# Antibody side chains at the surface of a nucleotidyltransferase domain protein

The target is a polymerase beta nucleotidyltransferase domain-containing protein from the Parcubacteria group. The site spans helices, strands and loops, mixing acidic side chains with aromatic and aliphatic ones.

Target sequence: MEIKLSNSAKKQLQQLGVSALYLFGSRAQNIATPQSDYDFAVLFDPSIIQQDKIELYNKIYDILSPLCPRTLKNDVIDIVFLDQAGLEMKTHVIRYGQVLFDIKPKQRLAFEEKTSLAYADFKPLLNIFDKAILAAI

Starting antibody Fv: VH: QVQLVQSGAEVKKPGASVKVSCKAFGYPFIGSYMHWVRQAPGQGLEWVGWINLYFGYIRYAQKFQGRVTMTRDTSISTAYMELSRLRSDDTAVYYCARGELDSKRRIDSWGQGTMVTVSS VL: DIQMTQSPSSVSASVGDRVTIACQASQYIYAALNWYQQRPGKAPQLLIYKASGLQSGVPSRFSGSGSGTDFTLTINSLQPEDFATYYCQQYRYASSTFGGGTKLEIK

Here is the predicted structure of the unmutated complex.
């Protein structure tokens, strides 16, 4: 299932400080069911002062929610803020997610490189992670 | 066929902490969220928060922010909720509950509940 | 947080009656609302998801409707096992909120 961001949606996300957006989870890995949520991960521009995270989450939710095809069984989208995420979550998004938009490519690539280098010492957790994905199939 | 089995009843004094466990059987533990919901005697349901069982990402109700910690141990399929600085109005049955695989906000399984009593 | 106002707080009805329970959100929540049944001494059970979806194994006499801020649960032809407390739950955003509950009592 393809998610296409309108120029209006991209502009609204940029105005909220979003520099990159990933789709991840079962929808990004093409193993989703009609019941599956849409999992998004947000990377913020580090030069922008952080707002109230709850209100920011709600605003981003309202921008993204109409873009997702809905069925009776497909209830919600989920949004993860990468600056608040643990290293395991960041690594999963980088390795298995799809970039839906990216207005600061240098910043995103630096984030991905820093995350990959920091995670190198957690190979046993990567093995657990891979097993969880396979079990979900 | 999911079963959620919670730890036993607890009696605590004000100011103490309590940690309730919830062990999952018969369903992949990592594939969903675990919600925690409480119910004071004779009262309604109150959402405490959820934890993403795979990544450990959390959301707490604003009322509990700063006092609640949710964790999980994937190796033994167990989620935990710890509530600190207990008050008498924290007396309640605490439920763990999980969403369906890939539909994390639609809760379809509940634990049996854990009574936590806070008294002087 | 989004507050959920549930009405009535209690209702008395007879077997065979039709009962309607209302739930109102303080903010627009689209259809992000579930309904639960809780029998005395038991954990809650999901009845309705996404405002109108009937959970597997739930009798067709239960139905849900509404969107936005106003939602209803309807029970057609009450059965003895339906005397319980009913809760709505919103899940529009990261946080969730339950309504205060409606106790359905036998007349």
């Amino acid at each position: 299932m393809e998610i296409k961001l309108s120029n209006s949606a991209k502009k609204q996300l940029q105005q909220l400080g979003v520099s990159a957006l990933y789709l991840f989870g079962s929808r990004a890995q093409n193993i989703a069911t009609p019941q599956s949520d849409y999992d998004f991960a947000v990377l913020f521009d580090p030069s922008i002062i952080q707002q109230d995270k709850i209100e920011l989450y709600n605003k981003i939710y309202d921008i993204l929610s109409p873009l997702c095809p809905r069925t009776l069984k497909n209830d919600v989208i989920d949004i993860v803020f990468l600056d608040q995420a643990g290293l395991e979550m960041k690594t999963h998004v980088i390795r298995y997610g799809q970039v839906l938009f990216d207005i600061k490519p240098k910043q995103r690539l630096a984030f991905e490189e820093k995350t990959s280098l920091a995670y190198a010492d957690f190979k046993p957790l990567l093995n657990i992670f891979d097993k969880a994905i396979l079990a979900a199939i | 066929q999911v079963q959620l089995v919670q730890s036993g009843a607890e009696v605590k004094k004000p100011g103490a902490s309590v940690k309730v466990s919830c062990k999952a059987f018969g369903y992949p533990f990592i594939g969903s969220y675990m919600h925690w919901v409480r119910q004071a005697p004779g009262q309604g349901l109150e959402w405490v928060g959820w934890i993403n069982l795979y990544f450990g990402y959390i959301r707490y109700a604003q009322k509990f922010q700063g006092r609640v910690t949710m964790t999980r141990d994937t190796s033994i399929s167990t989620a935990y909720m710890e509530l600190s600085r207990l008050r008498s109005d924290d007396t309640a049955v605490y439920y763990c509950a999980r969403g369906e695989l890939d539909s994390k906000r639609r809760i379809d399984s509940w634990g049996q509940g854990t009574m936590v009593t806070v008294s002087s | 947080d989004i507050q959920m106002t549930q009405s009535p707080s209690s209702v008395s009805a007879s077997v065979g009656d039709r009962v309607t329970i209302a739930c109102q959100a303080s903010q627009y929540i689209y259809a992000a609302l579930n309904w639960y049944q809780q029998r005395p001494g038991k954990a809650p059970q999901l009845l309705i998801y996404k405002a109108s979806g009937l959970q597997s194994g739930v009798p067709s006499r239960f139905s849900g409707s509404g969107s936005g801020t106003d939602f209803t649960l309807t029970i057609n032809s009450l059965q003895p096992e339906d005397f319980a407390t009913y809760y709505c739950q919103q899940y529009r955003y990261a946080s969730s909120t339950f309504g205060g509950g409606t106790k359905l009592e036998i007349k």

Binder residues are marked HC (heavy chain) or LC (light chain) and numbered sequentially along each chain; unmarked residues belong to the target. All structures and changes in binding come from a computer model, and none is measured. Each mutant is built on and compared with the template, the best design so far.

## 1. HC Tyr57Gln + LC Ser52Thr

Q: What happens with glutamine replacing a CDR-H2 tyrosine and threonine replacing a CDR-L2 serine?

A: Predicted binding is improved, and this mutant becomes the template. HC Tyr57 rests on Val80 and hydrogen-bonds to Gln84, whereas the glutamine only grazes Ile79, Val80 and Met89. LC Ser52 brushes Leu72, and the threonine has no lasting partner. Elsewhere, HC Ile30 and HC Tyr54 gain contact with Ile133. The benefit may be indirect, and neither swap can be credited alone.

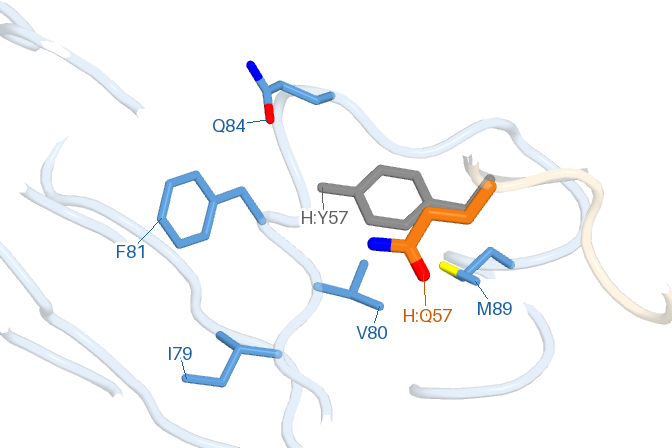
HC Tyr57Gln, with the old side chain gray, the new one orange, and target residues including Val80, Gln84 and Met89 blue. The close-ups each come from a single predicted structure, whose polar contacts are dashed; the text goes by what most predictions agree on, which may be fewer bonds.

## 2. LC Ala94Tyr

Q: How does a tyrosine fare in place of this CDR-L3 alanine?

A: The swap is expected to help and is carried forward. Alanine reaches only the target's Tyr57. Tyrosine keeps that contact, adds Ile54 and makes a backbone hydrogen bond with Asn58, while HC Arg59 gains packing and a hydrogen bond with Tyr57. The ring probably covers helical surface that a methyl group leaves open.

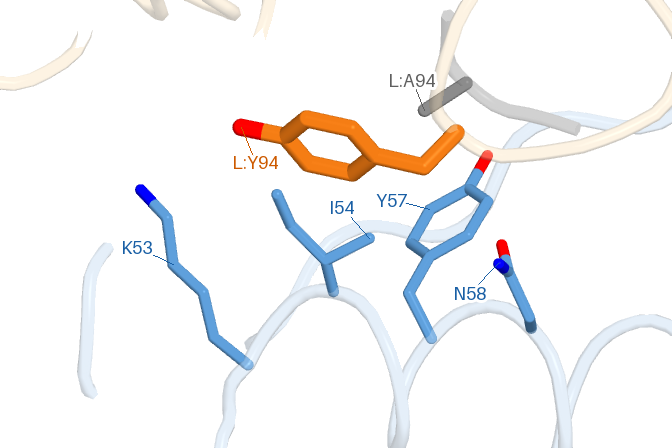
LC Ala94Tyr beside target Ile54, Tyr57 and Asn58.

## 3. HC Asp102Arg + LC Tyr94Ile

Q: What follows from reversing a CDR-H3 charge while placing isoleucine in CDR-L3?

A: Predicted binding is greatly reduced. In the template, HC Asp102 hydrogen-bonds to Ser26 and Ser36 and pairs backbones with Asp37, while LC Tyr94 lies against Ile54 and Tyr57. The mutant cannot be placed reliably on the target. Arginine may be too long for the serine site and isoleucine a poor substitute for the ring, but their effects cannot be separated.

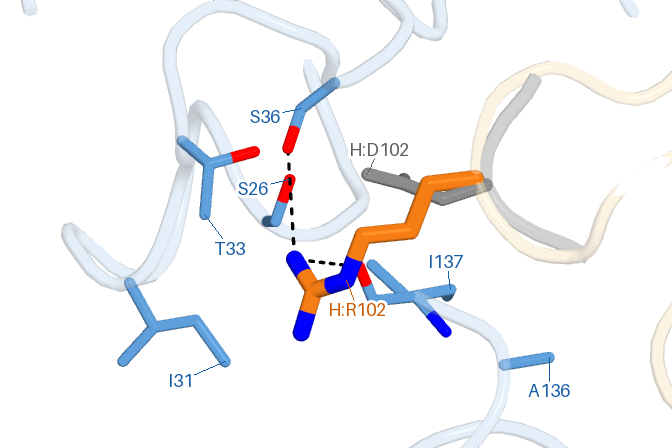
HC Asp102Arg with target Ser26, Thr33 and Ser36.

## 4. LC Tyr94Thr

Q: What does a small polar side chain do at LC position 94?

A: It is expected to hurt badly. No dependable bound structure emerges, so threonine's contacts are unknown. It is plausibly too short to span Ile54 and Tyr57 as tyrosine does.

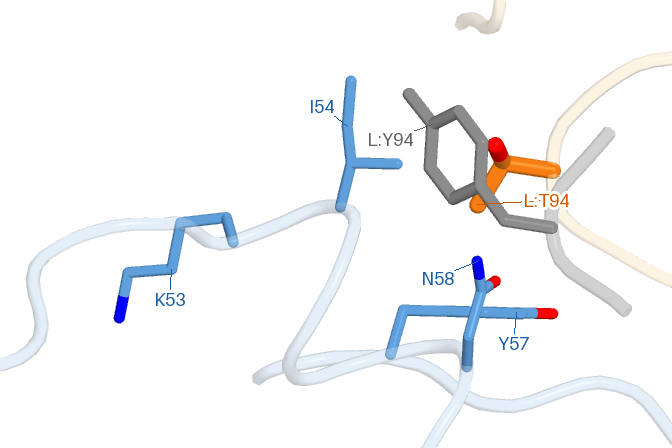
LC Tyr94Thr near target Ile54, Tyr57 and Asn58.

## 5. HC Arg105Leu + LC Tyr94Thr

Q: What if the same threonine comes with a leucine in CDR-H3?

A: Predicted binding is reduced, so the template stays. HC Leu105 trades arginine's salt bridge with Asp78 for contact with Val76. LC Thr94 touches and hydrogen-bonds to Tyr57 but misses Ile54 and Asn58. The antibody shifts, giving LC Lys50 a salt bridge to Asp75 and costing HC Arg59 and LC Arg92 their hydrogen bonds to Tyr57 and Ser65, respectively. This rearrangement may be why the pair fares less badly than threonine alone.

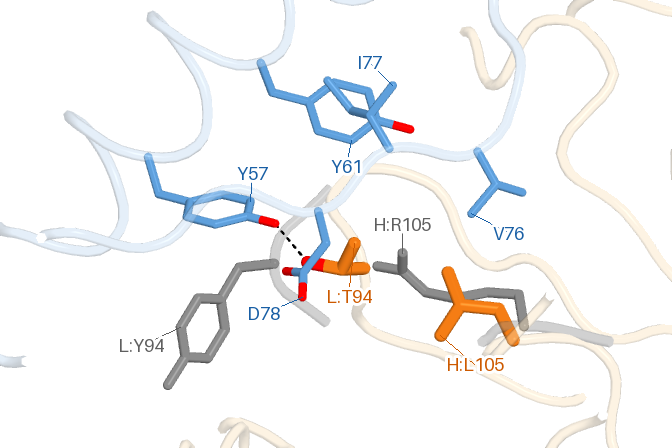
HC Arg105Leu + LC Tyr94Thr, with the old binder overlaid on the new pose, near target Tyr57, Val76 and Asp78.

## 6. LC Tyr91Phe

Q: What is the effect of removing this CDR-L3 tyrosine's hydroxyl?

A: Predicted binding is improved, making this mutant the template. Tyrosine only skims Val76, whereas phenylalanine settles against it, although LC Lys50 loses its packing with Asn74. A wholly nonpolar ring seems a better neighbor for the valine.

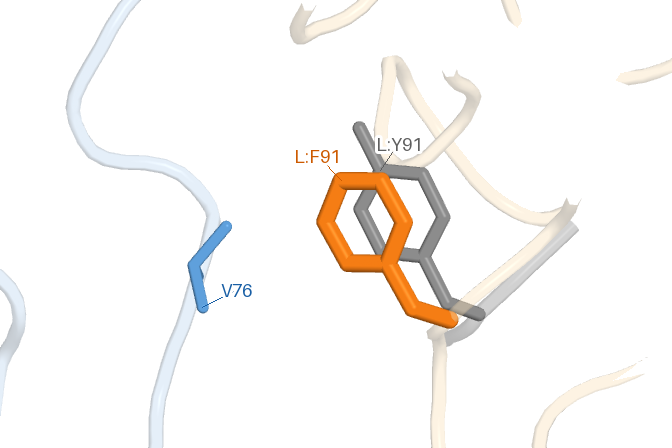
LC Tyr91Phe next to target Val76.

## 7. HC Tyr33Gln + HC Lys104Phe

Q: How do glutamine in CDR-H1 and phenylalanine in CDR-H3 fare together?

A: The pair sharply reduces predicted binding. In the template, HC Tyr33 hydrogen-bonds to Asp78, and HC Lys104 forms salt bridges with Asp37 and Asp39. The mutant's placement is too uncertain to assign contacts. Losing a positive charge beside these acids is a likely cost, though the glutamine may also contribute.

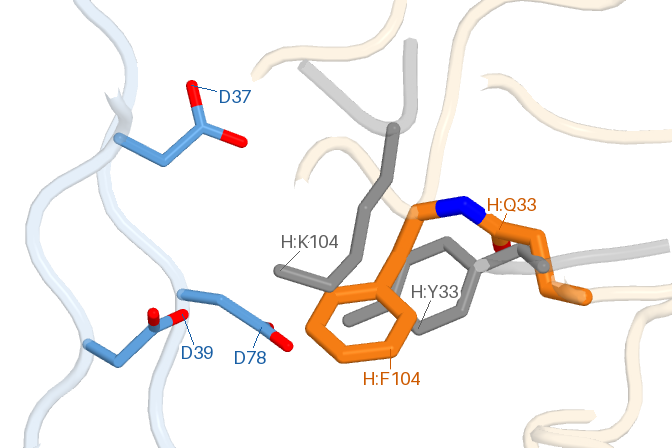
HC Tyr33Gln + HC Lys104Phe with target Asp37, Asp39 and Asp78.

## 8. HC Arg105His

Q: How does histidine compare with this CDR-H3 arginine?

A: Predicted binding is essentially unchanged, and the template keeps arginine. Histidine gives up the Asp78 salt bridge and only brushes Val76, while HC Lys104 loses its bridge to Asp39. The contacts do not explain why these losses cost so little.

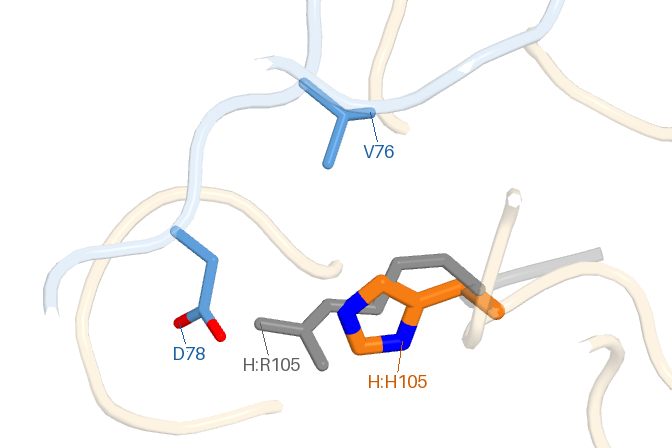
HC Arg105His beside target Val76 and Asp78.

## 9. LC Tyr94Leu

Q: What happens when LC position 94 carries leucine?

A: A large reduction in binding is predicted. Leucine still meets Tyr57 but loses Ile54 and the backbone hydrogen bond with Asn58, and HC Arg59 parts from Tyr57. Hydrophobicity alone apparently cannot replace the ring's reach and flat shape.

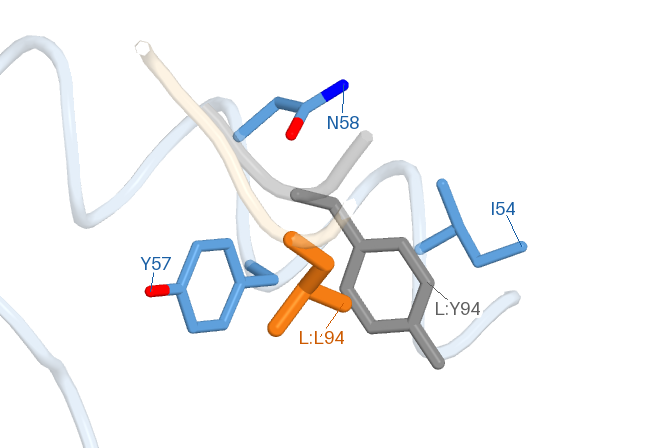
LC Tyr94Leu with target Ile54, Tyr57 and Asn58.

## 10. LC Tyr93Ser

Q: What comes of exchanging the neighboring CDR-L3 tyrosine for serine?

A: This swap is expected to hurt greatly. LC Tyr93 lies across Asn58, Tyr61 and Asp62 and hydrogen-bonds to Asp62, whereas serine scarcely reaches Tyr57 and Asn58. LC Arg92 also loses its bond to Ser65. LC Tyr30 picks up Tyr61 and Asp62, apparently without making up the difference.

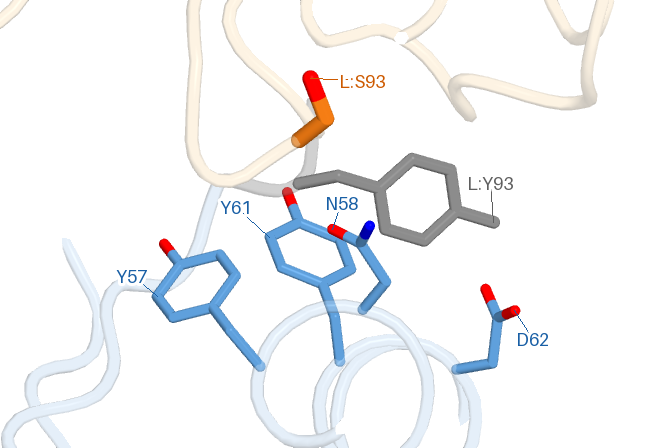
LC Tyr93Ser near target Tyr57, Asn58, Tyr61 and Asp62.

## 11. HC Arg59Trp + LC Tyr93Arg

Q: What do tryptophan in CDR-H2 and arginine in CDR-L3 do together?

A: They reduce predicted binding. HC Trp59 stays against Tyr57 but lacks the old hydrogen bond. LC Arg93 retains Asn58 and Tyr61 and forms a salt bridge with Asp62, while LC Arg92 loses Ser65. Arginine may partly mimic the tyrosine, but neither swap's share is isolated.

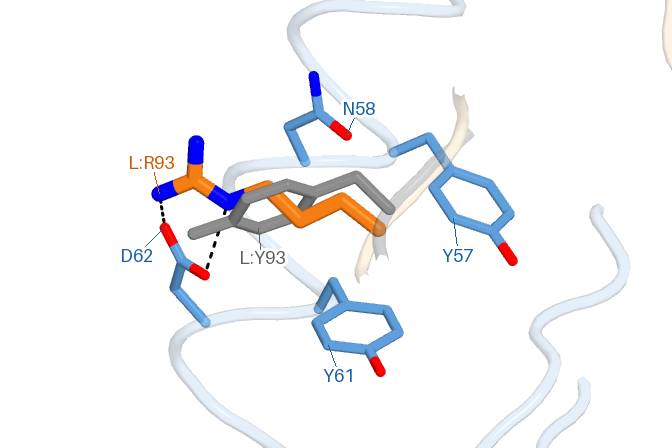
LC Tyr93Arg beside target Asn58, Tyr61 and Asp62.

## 12. HC Tyr54Lys + LC Tyr93Ile

Q: What if tyrosines in CDR-H2 and CDR-L3 become lysine and isoleucine?

A: Predicted binding is steeply reduced. HC Tyr54 leans on Phe129 and hydrogen-bonds to its backbone, whereas lysine makes only glancing contact with Glu88. LC Ile93 keeps Asn58 but loses Tyr61 and Asp62. Both swaps remove aromatic packing, so either could drive the loss.

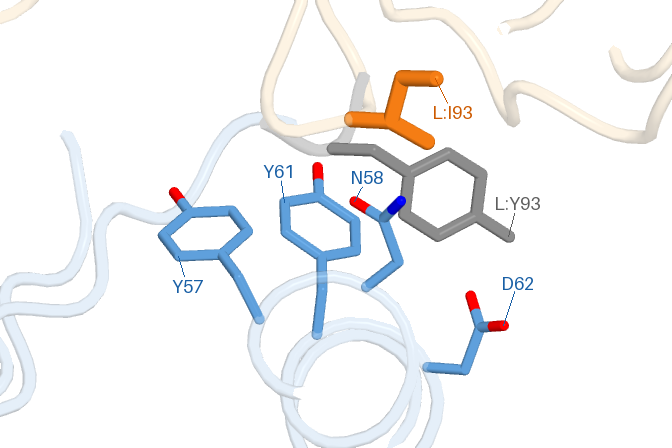
LC Tyr93Ile with target Asn58, Tyr61 and Asp62.

## 13. LC Tyr93Phe

Q: How does phenylalanine compare with tyrosine at LC position 93?

A: It is expected to hurt severely. The ring keeps only Asn58, losing Tyr61 and Asp62. As in the serine mutant, LC Tyr30 takes up those two residues and LC Arg92 loses its bond to Ser65. The hydroxyl's hydrogen bond to Asp62 probably holds the tyrosine ring in position.

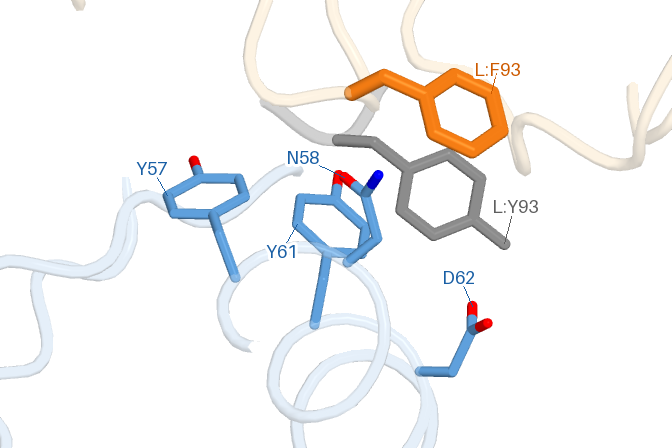
LC Tyr93Phe near target Asn58, Tyr61 and Asp62.

## 14. HC Ser103Tyr + LC Tyr94Asp

Q: What results from adding a ring to CDR-H3 and an acid to CDR-L3?

A: Predicted binding is much reduced. Serine or tyrosine, HC position 103 hardly engages Gln35 and Asp37. LC Asp94 keeps only Tyr57, which HC Arg59 no longer contacts. HC Lys104 loses its Asp37 salt bridge, though HC Arg105 gains Val76 and Ile77. Earlier mutants make the missing LC ring a likely cause, without clearing the HC swap.

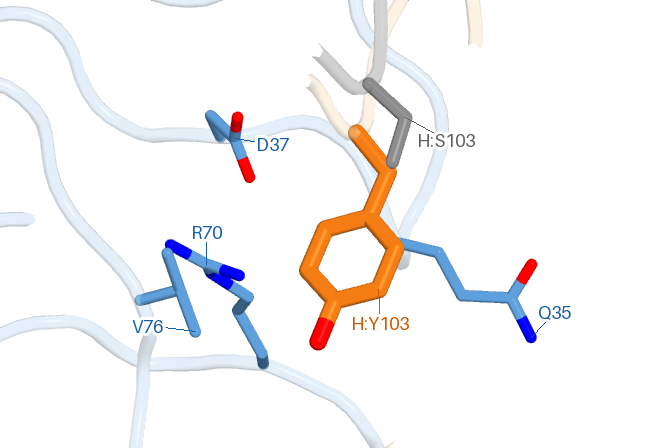
HC Ser103Tyr with target Gln35, Asp37, Arg70 and Val76.

## 15. HC Tyr54Trp

Q: What does a larger aromatic side chain do at this CDR-H2 position?

A: It leaves predicted binding about unchanged, and the template stands. Tryptophan keeps Phe129 and adds Ile133 but loses the hydrogen bond to the Phe129 backbone. The extra packing may offset that loss.

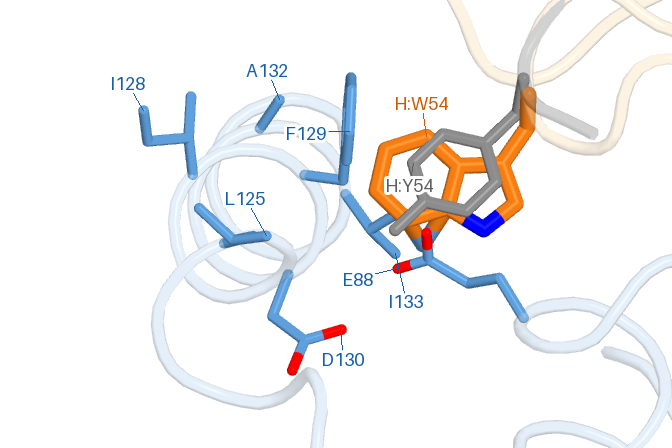
HC Tyr54Trp among target Glu88, Phe129, Ala132 and Ile133.

## The final design and what the target wants

The best design is mutant 6, carrying HC Tyr57Gln + LC Ser52Thr + LC Tyr91Phe + LC Ala94Tyr. Its predicted binding is greatly improved over the start, and its interface is modelled with confidence.

Final sequence: VH: QVQLVQSGAEVKKPGASVKVSCKAFGYPFIGSYMHWVRQAPGQGLEWVGWINLYFGQIRYAQKFQGRVTMTRDTSISTAYMELSRLRSDDTAVYYCARGELDSKRRIDSWGQGTMVTVSS VL: DIQMTQSPSSVSASVGDRVTIACQASQYIYAALNWYQQRPGKAPQLLIYKATGLQSGVPSRFSGSGSGTDFTLTINSLQPEDFATYYCQQFRYYSSTFGGGTKLEIK

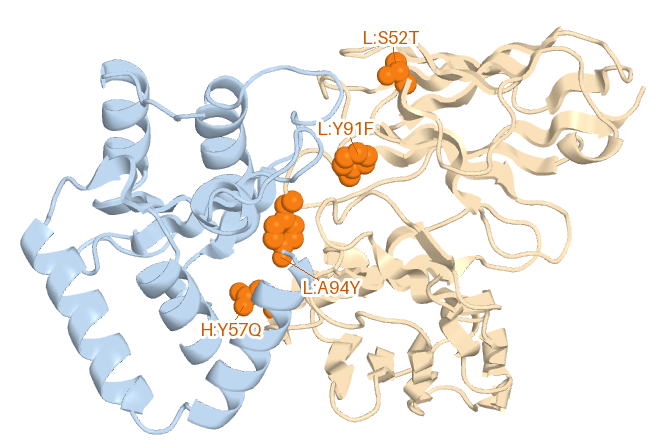
The final complex, with the target pale blue, the binder pale orange, and side chains that differ from the start as orange spheres.

The predictions most clearly favor two CDR-L3 tyrosines against the target's helical surface: LC Tyr94 spanning Ile54 and Tyr57, and LC Tyr93 offering a ring to Tyr61 and a hydroxyl to Asp62. Every mutant replacing either fares worse, so small or aliphatic side chains are best avoided at both, as is phenylalanine at LC position 93. At LC position 91, facing nonpolar Val76, phenylalanine is preferred to tyrosine.

On the heavy chain, the predictions favor keeping HC Asp102 by the target's serines, HC Lys104 and HC Tyr33 by its aspartates, and HC Arg59 on Tyr57, although this evidence comes from paired swaps. HC position 54 accepts tyrosine or tryptophan against Phe129, and HC position 105 tolerates histidine as well as arginine.